The target is the GXWXG protein from Rhodococcus hoagii.

Target sequence: MNVRDEVAALRARTDRIDPRELDSIWDRLAPCRPVDLIGYRWRGFDFDTGHRTSGLLRRAHWYGKAFASESDVQPLLCRSEDGQLFSDIGTGHGEASLWEVVFRGEVTATMVYDGMPVFDHFKKVDDDTVIGVMNGKGTLVFDGGEHFWFGLERDVAL

Starting binder, a 65-residue minibinder: VLSWPEALDFLRRNDGAWTLEIDPEGNVRPRPARPEDEARDYDARDADADGSLTWVIRPIPADAR

Backbone model:
């Protein structure tokens, strides 16, 4: 089974996912480049690994992220009660920027929150889907010693 | 030592690849990246015994924008 099909299978899962399954997928993905993300709004999804960030994002009505340029990233596009999207700047202590960062021996496109040491590293499933892993200062990002795993699907051009 | 926003500002003003050392208190110390930093596995489950975590961050090349 190719990695694209394995990602689709994990998205269809109805039981708790062991984060180590995502480690195995991550190892087989190609690094994402900044050009792969810039110019688009991306719709977010998570993997049910039990990480507390899933609940936070659900309560915030997180929709996804927008990458207008390397210096203009809206990491927490959320849906208000009237159905409109807005950029939440409270939860992340501002917005974000896009960098290249080494993670697990590879250089990948990495979104960095401007106001706190929290990073989202990305690898590419295909042209329309990327997998993200949240990293950073441990007290801010880890739950039981585990990263938060999520994904983005390309939505619309900016 | 630098705060997080100060560290990003430093990276924007200073070309090259940098390792940011973040201590348990959240203070950031940048230093030039070494080849061994790129091979290091920065996994949450393998956090350094001294409480510091290291990340290599570099600016996006102009041709990638």
């Amino acid at each position: 089974m190719n990695v694209r099909d394995e990602v689709a299978a994990l998205r269809a899962r109805t039981d708790r996912i062991d984060p180590r399954e995502l480690d195995s997928i991550w190892d087989r993905l190609a690094p994402c480049r900044p050009v792969d993300l810039i110019g688009y709004r991306w719709r977010g999804f998570d993997f049910d690994t039990g990480h507390r960030t899933s609940g936070l994002l659900r309560r915030a009505h997180w929709y996804g992220k927008a990458f207008a340029s390397e210096s203009d990233v809206q990491p927490l596009l959320c849906r208000s009660e009237d159905g409109q999207l807005f950029s939440d700047i409270g939860t992340g202590h501002g917005e974000a920027s896009l960098w290249e960062v080494v993670f697990r021996g590879e250089v990948t496109a990495t979104m960095v929150y401007d106001g706190m040491p929290v990073f989202d590293h990305f690898k590419k499933v295909d042209d329309d889907t990327v997998i993200g892993v949240m990293n950073g200062k441990g007290t801010l990002v880890f739950d039981g010693g585990e990263h938060f795993w999520f994904g983005l699907e390309r939505d619309v051009a900016l | 030592v630098l705060s997080w926003p100060e560290a990003l500002d430093f990276l924007r003003r200073n070309d090259g690849a940098w390792t940011l050392e973040i201590d348990p208190e959240g203070n950031v110390r940048p230093r030039p990246a070494r080849p061994e930093d790129e091979a290091r596995d920065y996994d949450a489950r393998d956090a350094d015994a001294d409480g510091s975590l290291t990340w290599v961050i570099r600016p996006i090349p102009a041709d990638a924008r």

All structures and binding effects described here are predicted by computation, and none has been measured.

Round 1 makes the binder mutation W55R, which likely binds on par with the starting design. In the binder's third strand, W55 packs against target F119 and G136, whereas arginine finds no lasting contact. Binder A44, R58 and R65 also give up contacts. These losses carry no clear cost, which suggests that the large ring adds little overall. The starting design is retained.

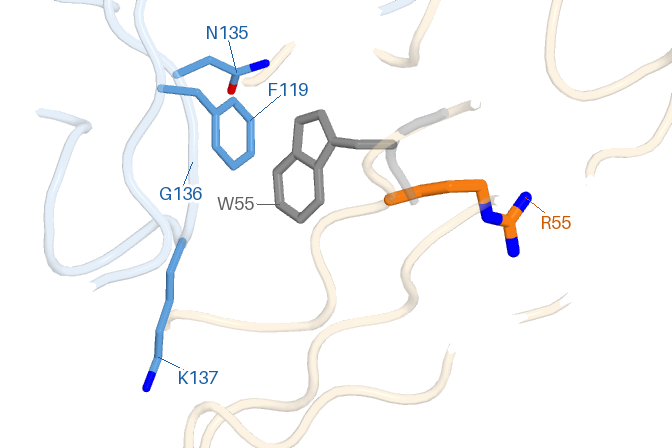
W55R is shown near target F119, N135, G136 and K137, with the old side chain in gray, the new one in orange and target residues in blue. Here and below, any dashes link polar atoms that lie close in one sampled model; only those that persist from model to model count as bonds in the text.

In round 2, E38Y is likely beneficial for binding. Glutamate in the binder's second helix lies against target V102, and tyrosine reaches both V102 and V107. An aromatic ring plausibly suits these nonpolar side chains better than a carboxylate does. In the following loop, binder Y42 gains packing on target V102 and a backbone hydrogen bond to N135, while binder D43 replaces A44 as the partner of target H147. E38Y is carried forward.

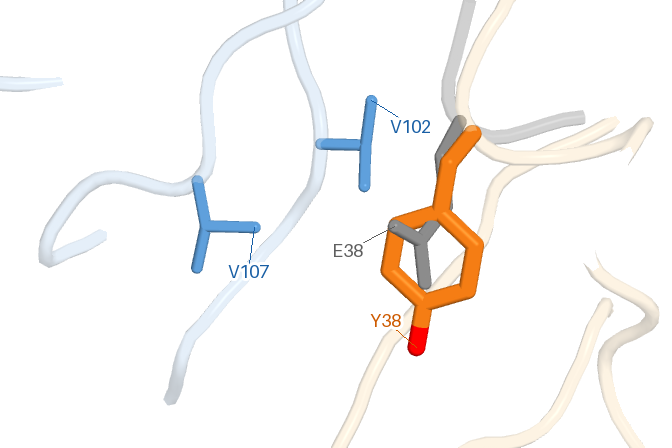
E38Y is shown with target V102 and V107.

In round 3, I60P reduces predicted target engagement relative to the best design so far. I60, in the loop after the binder's third strand, rests against target P34, E70, L98 and W99. Proline keeps only E70 and W99, and binder P61 loses contact with target E100. The compact ring probably cannot fill this largely hydrophobic site, and I60 stays.

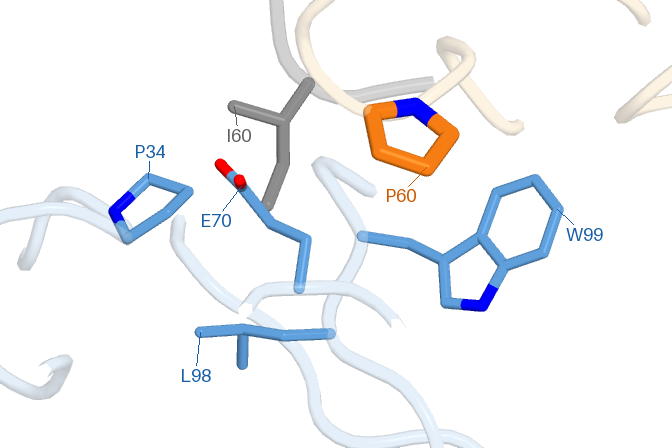
I60P is shown with target P34, E70, L98 and W99.

In round 4, R58F is predicted to leave binding about unchanged. R58, in the binder's third strand, meets target E100 through a backbone hydrogen bond, packing and a salt bridge. Phenylalanine instead packs against target W99, V101 and V112, while binder Y38 loses target V107 and binder Y42 loses V102 and N135. New hydrophobic contact may offset these losses, but the mutation is not adopted.

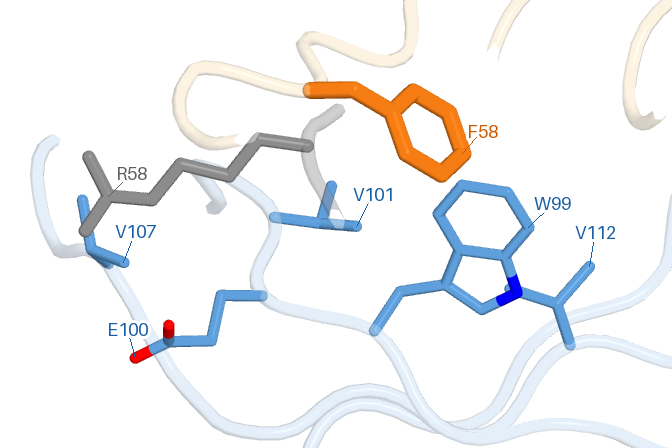
R58F is shown with target W99, E100, V101, V107 and V112.

Round 5 tests W4V, giving a binder that is likely looser than the best design so far. From the binder's first helix, W4 covers target V112, G115, M116, P117 and F119 and hydrogen bonds to the backbone of Y113 and M116. Valine reaches only M116 and P117. It has neither the broad face of tryptophan nor its ring NH, which probably explains the loss. W4 is retained.

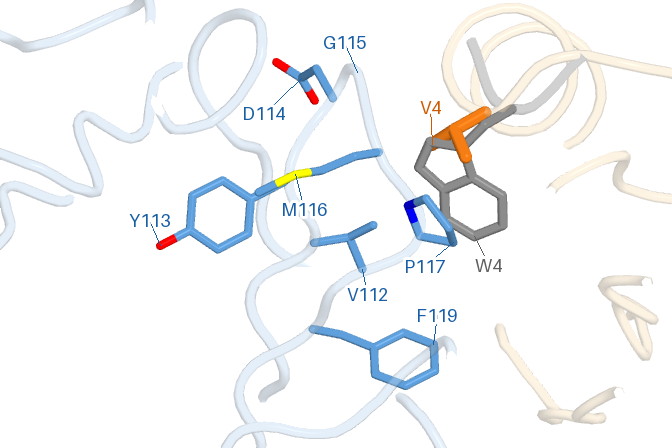
W4V is shown with target residues V112 through P117, and F119.

In round 6, W55V is likely to benefit binding. Valine keeps the contact with target F119 and gives up G136, against which binder L53 now packs. Elsewhere, binder Y42 loses target V102 and binder R45 loses target F142. Valine favors strands and may let this one settle against the target while preserving the nonpolar contact that arginine lacks in round 1. W55V joins E38Y in the best design so far.

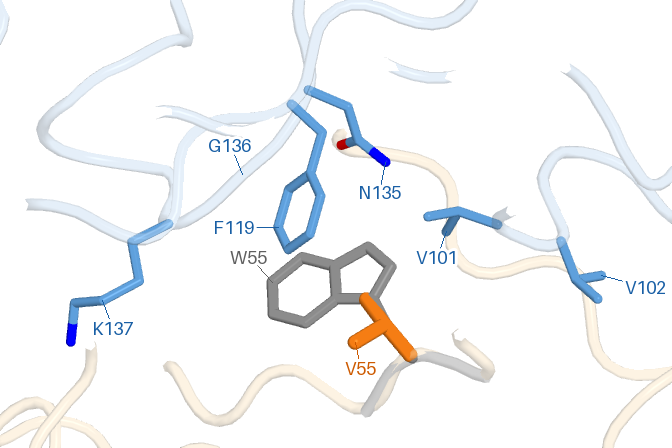
W55V is shown with target V101, V102, F119, N135, G136 and K137.

In round 7, R40K gives predicted engagement comparable to that of the best design so far. R40, in the loop after the binder's second helix, only grazes target G105, and lysine makes no persistent contact. Binder P61 loses its packing on target E100. Exchanging positive side chains at the edge of the interface appears to matter little, and R40 stays.

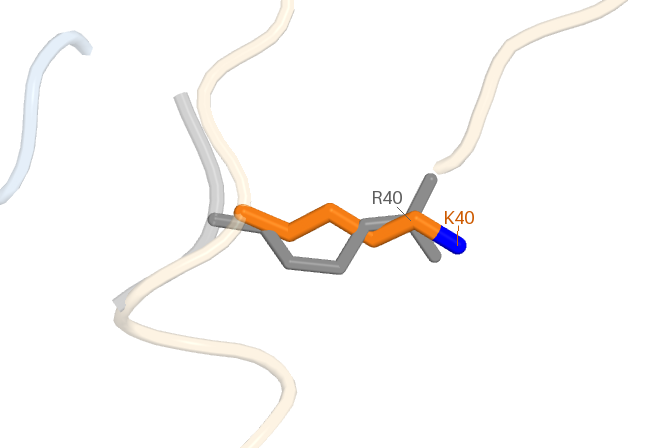
R40K is shown, with no target residue near enough to be drawn.

In round 8, D41M is predicted to make little difference to binding. Both residues at this binder loop position pack against target R104, and methionine adds a backbone hydrogen bond to it. Binder R40 gains a backbone bond with target G105, and binder Y42 and R45 recover target V102 and F142, respectively. The added contacts bring no clear predicted gain, so D41 is kept.

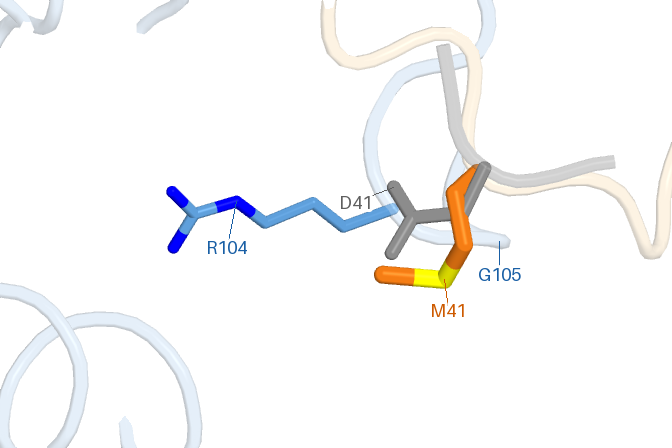
D41M is shown with target R104 and G105.

Round 9 tests I60K, which likely binds more loosely than the best design so far. Lysine packs only against target E70, without forming a salt bridge, and abandons P34, L98 and W99. Nearby, binder R58 and P61 lose packing on target E100, and binder P59 loses target W99. Together with I60P, this suggests that the site needs hydrophobic bulk, despite the acidic residue beside it. I60 is retained.

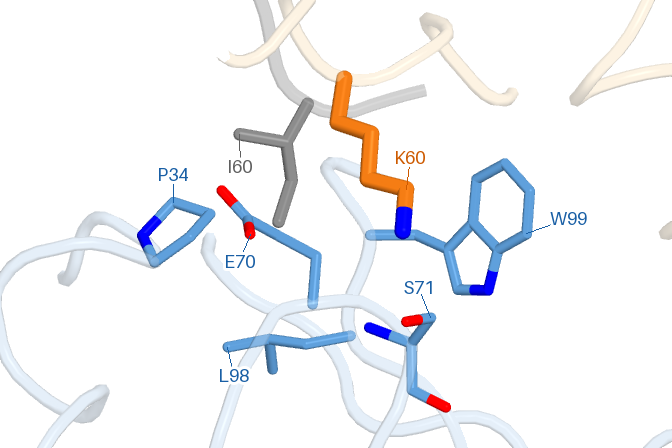
I60K is shown with target P34, E70, S71, L98 and W99.

In round 10, Y42F is likely neutral for binding. This binder loop residue keeps its backbone hydrogen bond to target N135, and the phenylalanine ring packs against target V101, F119, H121 and N135. Binder R45 regains target F142, but binder Y38 loses target V107. The tyrosine hydroxyl appears dispensable, although removing it offers no clear advantage, and Y42 stays.

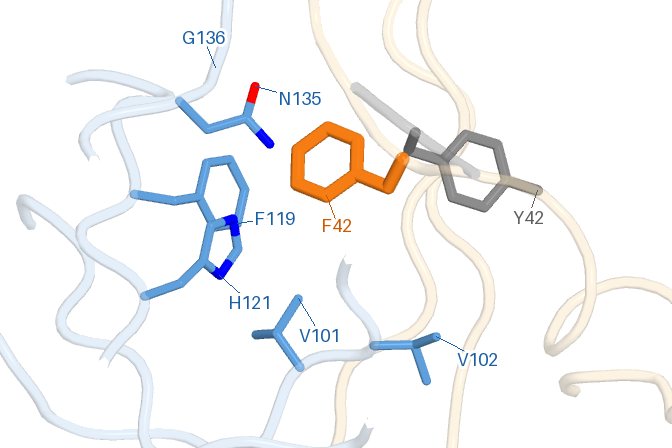
Y42F is shown with target V101, V102, F119, H121, N135 and G136.

In round 11, G26V improves predicted engagement over the best design so far. Glycine in the binder's second strand only brushes target K137, whereas valine packs against both P117 and K137. Binder D41 gains a backbone hydrogen bond with target R104, binder Y42 and R45 recover target V102 and F142, and binder R12 loses its salt bridge with target D114. Similar loop gains bring no benefit in round 8, so the improvement probably comes from valine filling space beside the proline ring and lysine chain. G26V is carried forward with E38Y and W55V.

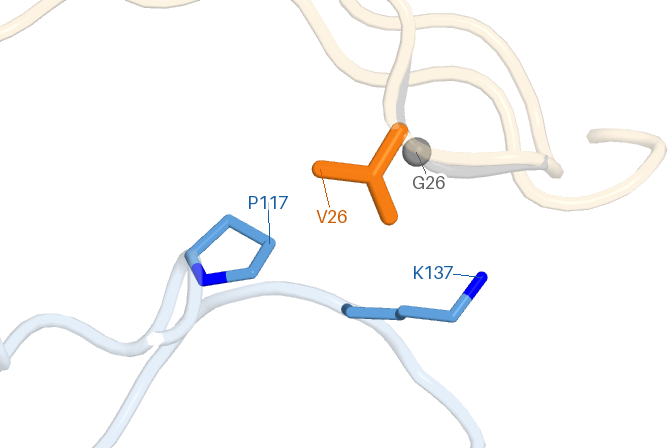
G26V is shown with target P117 and K137.

In round 12, R58K is predicted to leave binding much as it is. Lysine preserves the backbone hydrogen bond with target E100 but loses the packing and salt bridge. That salt bridge therefore seems to contribute little, in keeping with round 4. R58 is retained.

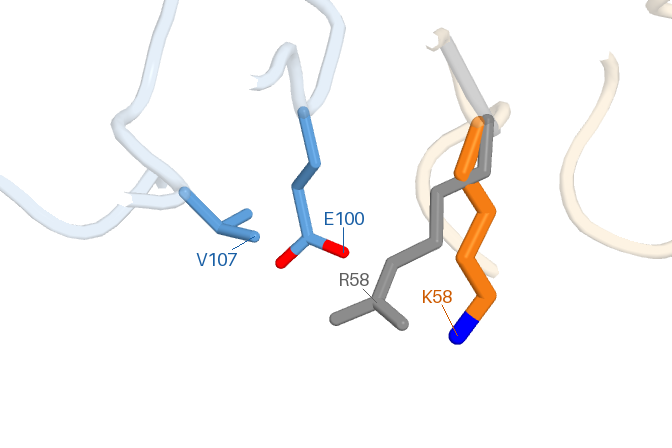
R58K is shown with target E100 and V107.

Round 13 tests D41S, leaving the binder likely on par with the best design so far. Serine loses the packing against target R104 but keeps the backbone hydrogen bond. Aspartate, methionine and serine all appear acceptable here, suggesting that neither charge nor length matters much. D41 stays.

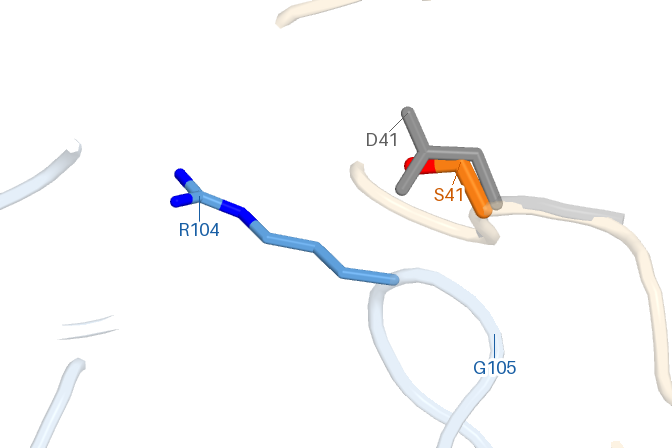
D41S is shown with target R104 and G105.

Round 14 repeats R58F, now alongside V55 and V26, and it is likely highly detrimental to binding. Phenylalanine keeps the backbone bond and packing with target E100, loses the salt bridge and packs against target V107. Binder Y38 loses V107, and binder D41 loses its backbone bond with target R104. Lysine's tolerance argues against the salt bridge as the cause. The ring may instead displace Y38 without the compensating contacts seen in round 4, though this does not fully explain so large a drop. R58 is kept.

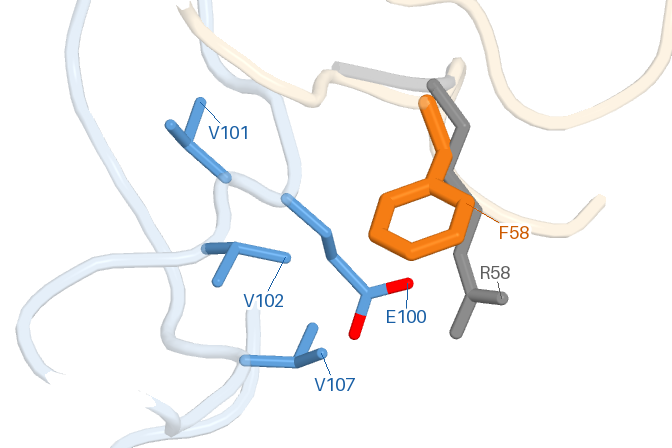
R58F is shown with target E100, V101, V102 and V107.

In round 15, R45W reduces predicted engagement. Although close to the positive charge of target R104, this binder loop arginine forms salt bridges with target D23 and E146 and packs against F142, G145 and H147. Tryptophan only skims target N135, G136 and F142. Binder D41 loses packing on target R104, and binder Y42 loses target V102 and N135. A long, positive side chain probably anchors the loop as a neutral ring cannot, and R45 stays.

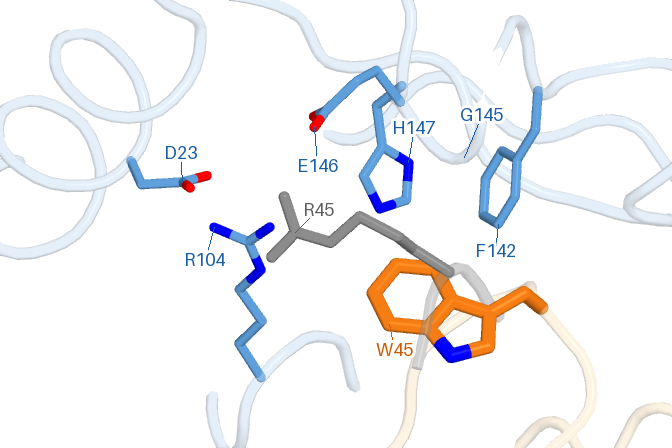
R45W is shown with target D23, R104, F142, G145, E146 and H147.

In round 16, R40L is predicted to weaken binding greatly. Binder R40 has only glancing contact with target V102 and G105, yet the leucine variant cannot be placed reliably on the target. The contacts do not explain this result. Since lysine is tolerated, the loop may need a polar or positive residue here to hold its shape. R40 is retained.

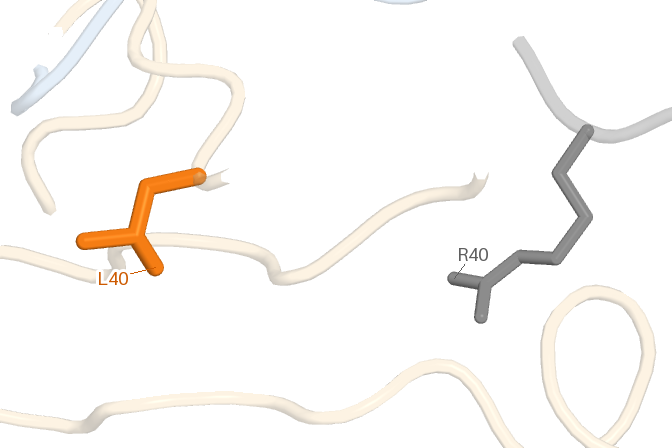
R40L is shown with the variant laid onto the earlier design's pose and no target residue near enough to be drawn.

Round 17 tests P59F, which likely makes the binder much looser than the best design so far. Just beyond the binder's third strand, both residues pack against target W99. Binder R12 regains its salt bridge with target D114, and binder I60 gains target E100, but binder D41, Y42 and L53 lose contacts with target R104, V102 and K137, respectively. These scattered changes suggest that proline's rigidity helps position the binder. P59 stays.

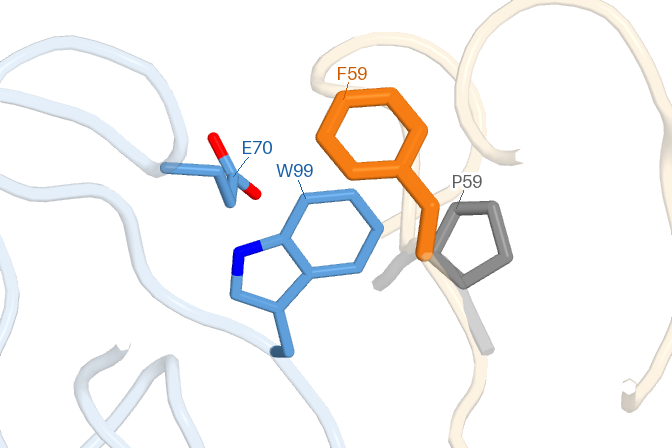
P59F is shown with target E70 and W99.

In round 18, L53P is likely detrimental to binding. L53, in the binder's third strand, packs against target G136 and K137, while proline keeps only K137. Binder Y38 loses target V107, binder D41 loses its backbone bond with target R104, and binder Y42 loses target V102. Proline lacks a backbone NH and may distort the strand, so L53 is retained.

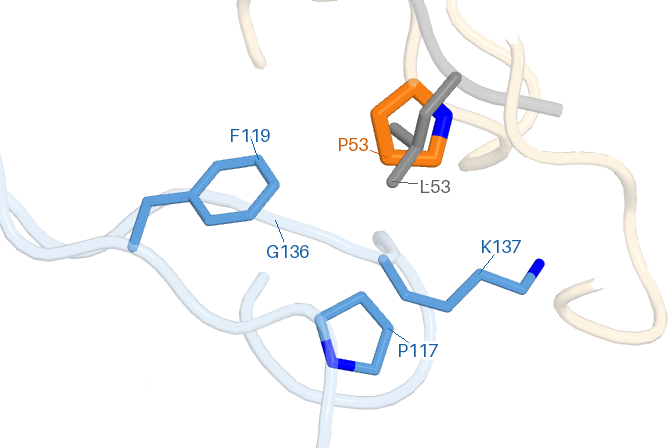
L53P is shown with target P117, F119, G136 and K137.

The best design overall combines G26V, E38Y and W55V. It is predicted to bind far better than the starting design, with a confidently modelled interface.

Final sequence: VLSWPEALDFLRRNDGAWTLEIDPEVNVRPRPARPEDYARDYDARDADADGSLTVVIRPIPADAR

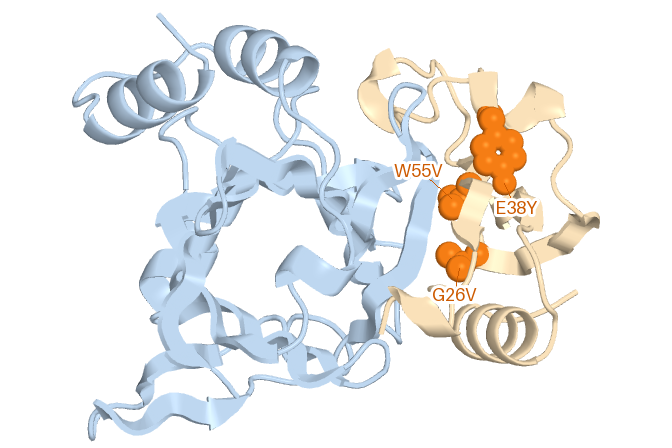
The whole final complex is shown with the target in pale blue, the binder in pale orange and the side chains that differ from the start as orange spheres.

The predictions favor a binder that pairs a strand with the target's backbone, through binder V56 with target V102 and binder R58 with target E100, and surrounds that pairing with well-fitted hydrophobic side chains. They favor tryptophan at binder position 4 for the target surface from V112 to F119, and a branched hydrophobic residue at position 60 for target P34, L98 and W99. Binder L8, L11, R12 and I57 also pack against target W99, although their importance is untested.

Predicted binding benefits from an aromatic residue at binder position 38 against target V102 and V107, and from compact valines at position 55 against target F119 and position 26 against target P117 and K137. The predictions also favor arginine at binder position 45 facing target D23 and E146, leucine at 53, proline at 59, and arginine or lysine at 40 and 58. Binder position 41 tolerates varied side chains, and 42 accepts tyrosine or phenylalanine.

The changes predicted to be harmful are shrinking binder W4, putting proline at 53 or 60, placing lysine at 60 or leucine at 40, and substituting an aromatic ring at 45 or 59. Phenylalanine at 58 is also best avoided, since it is tolerated in an earlier design but strongly disfavored once V26 and V55 are present.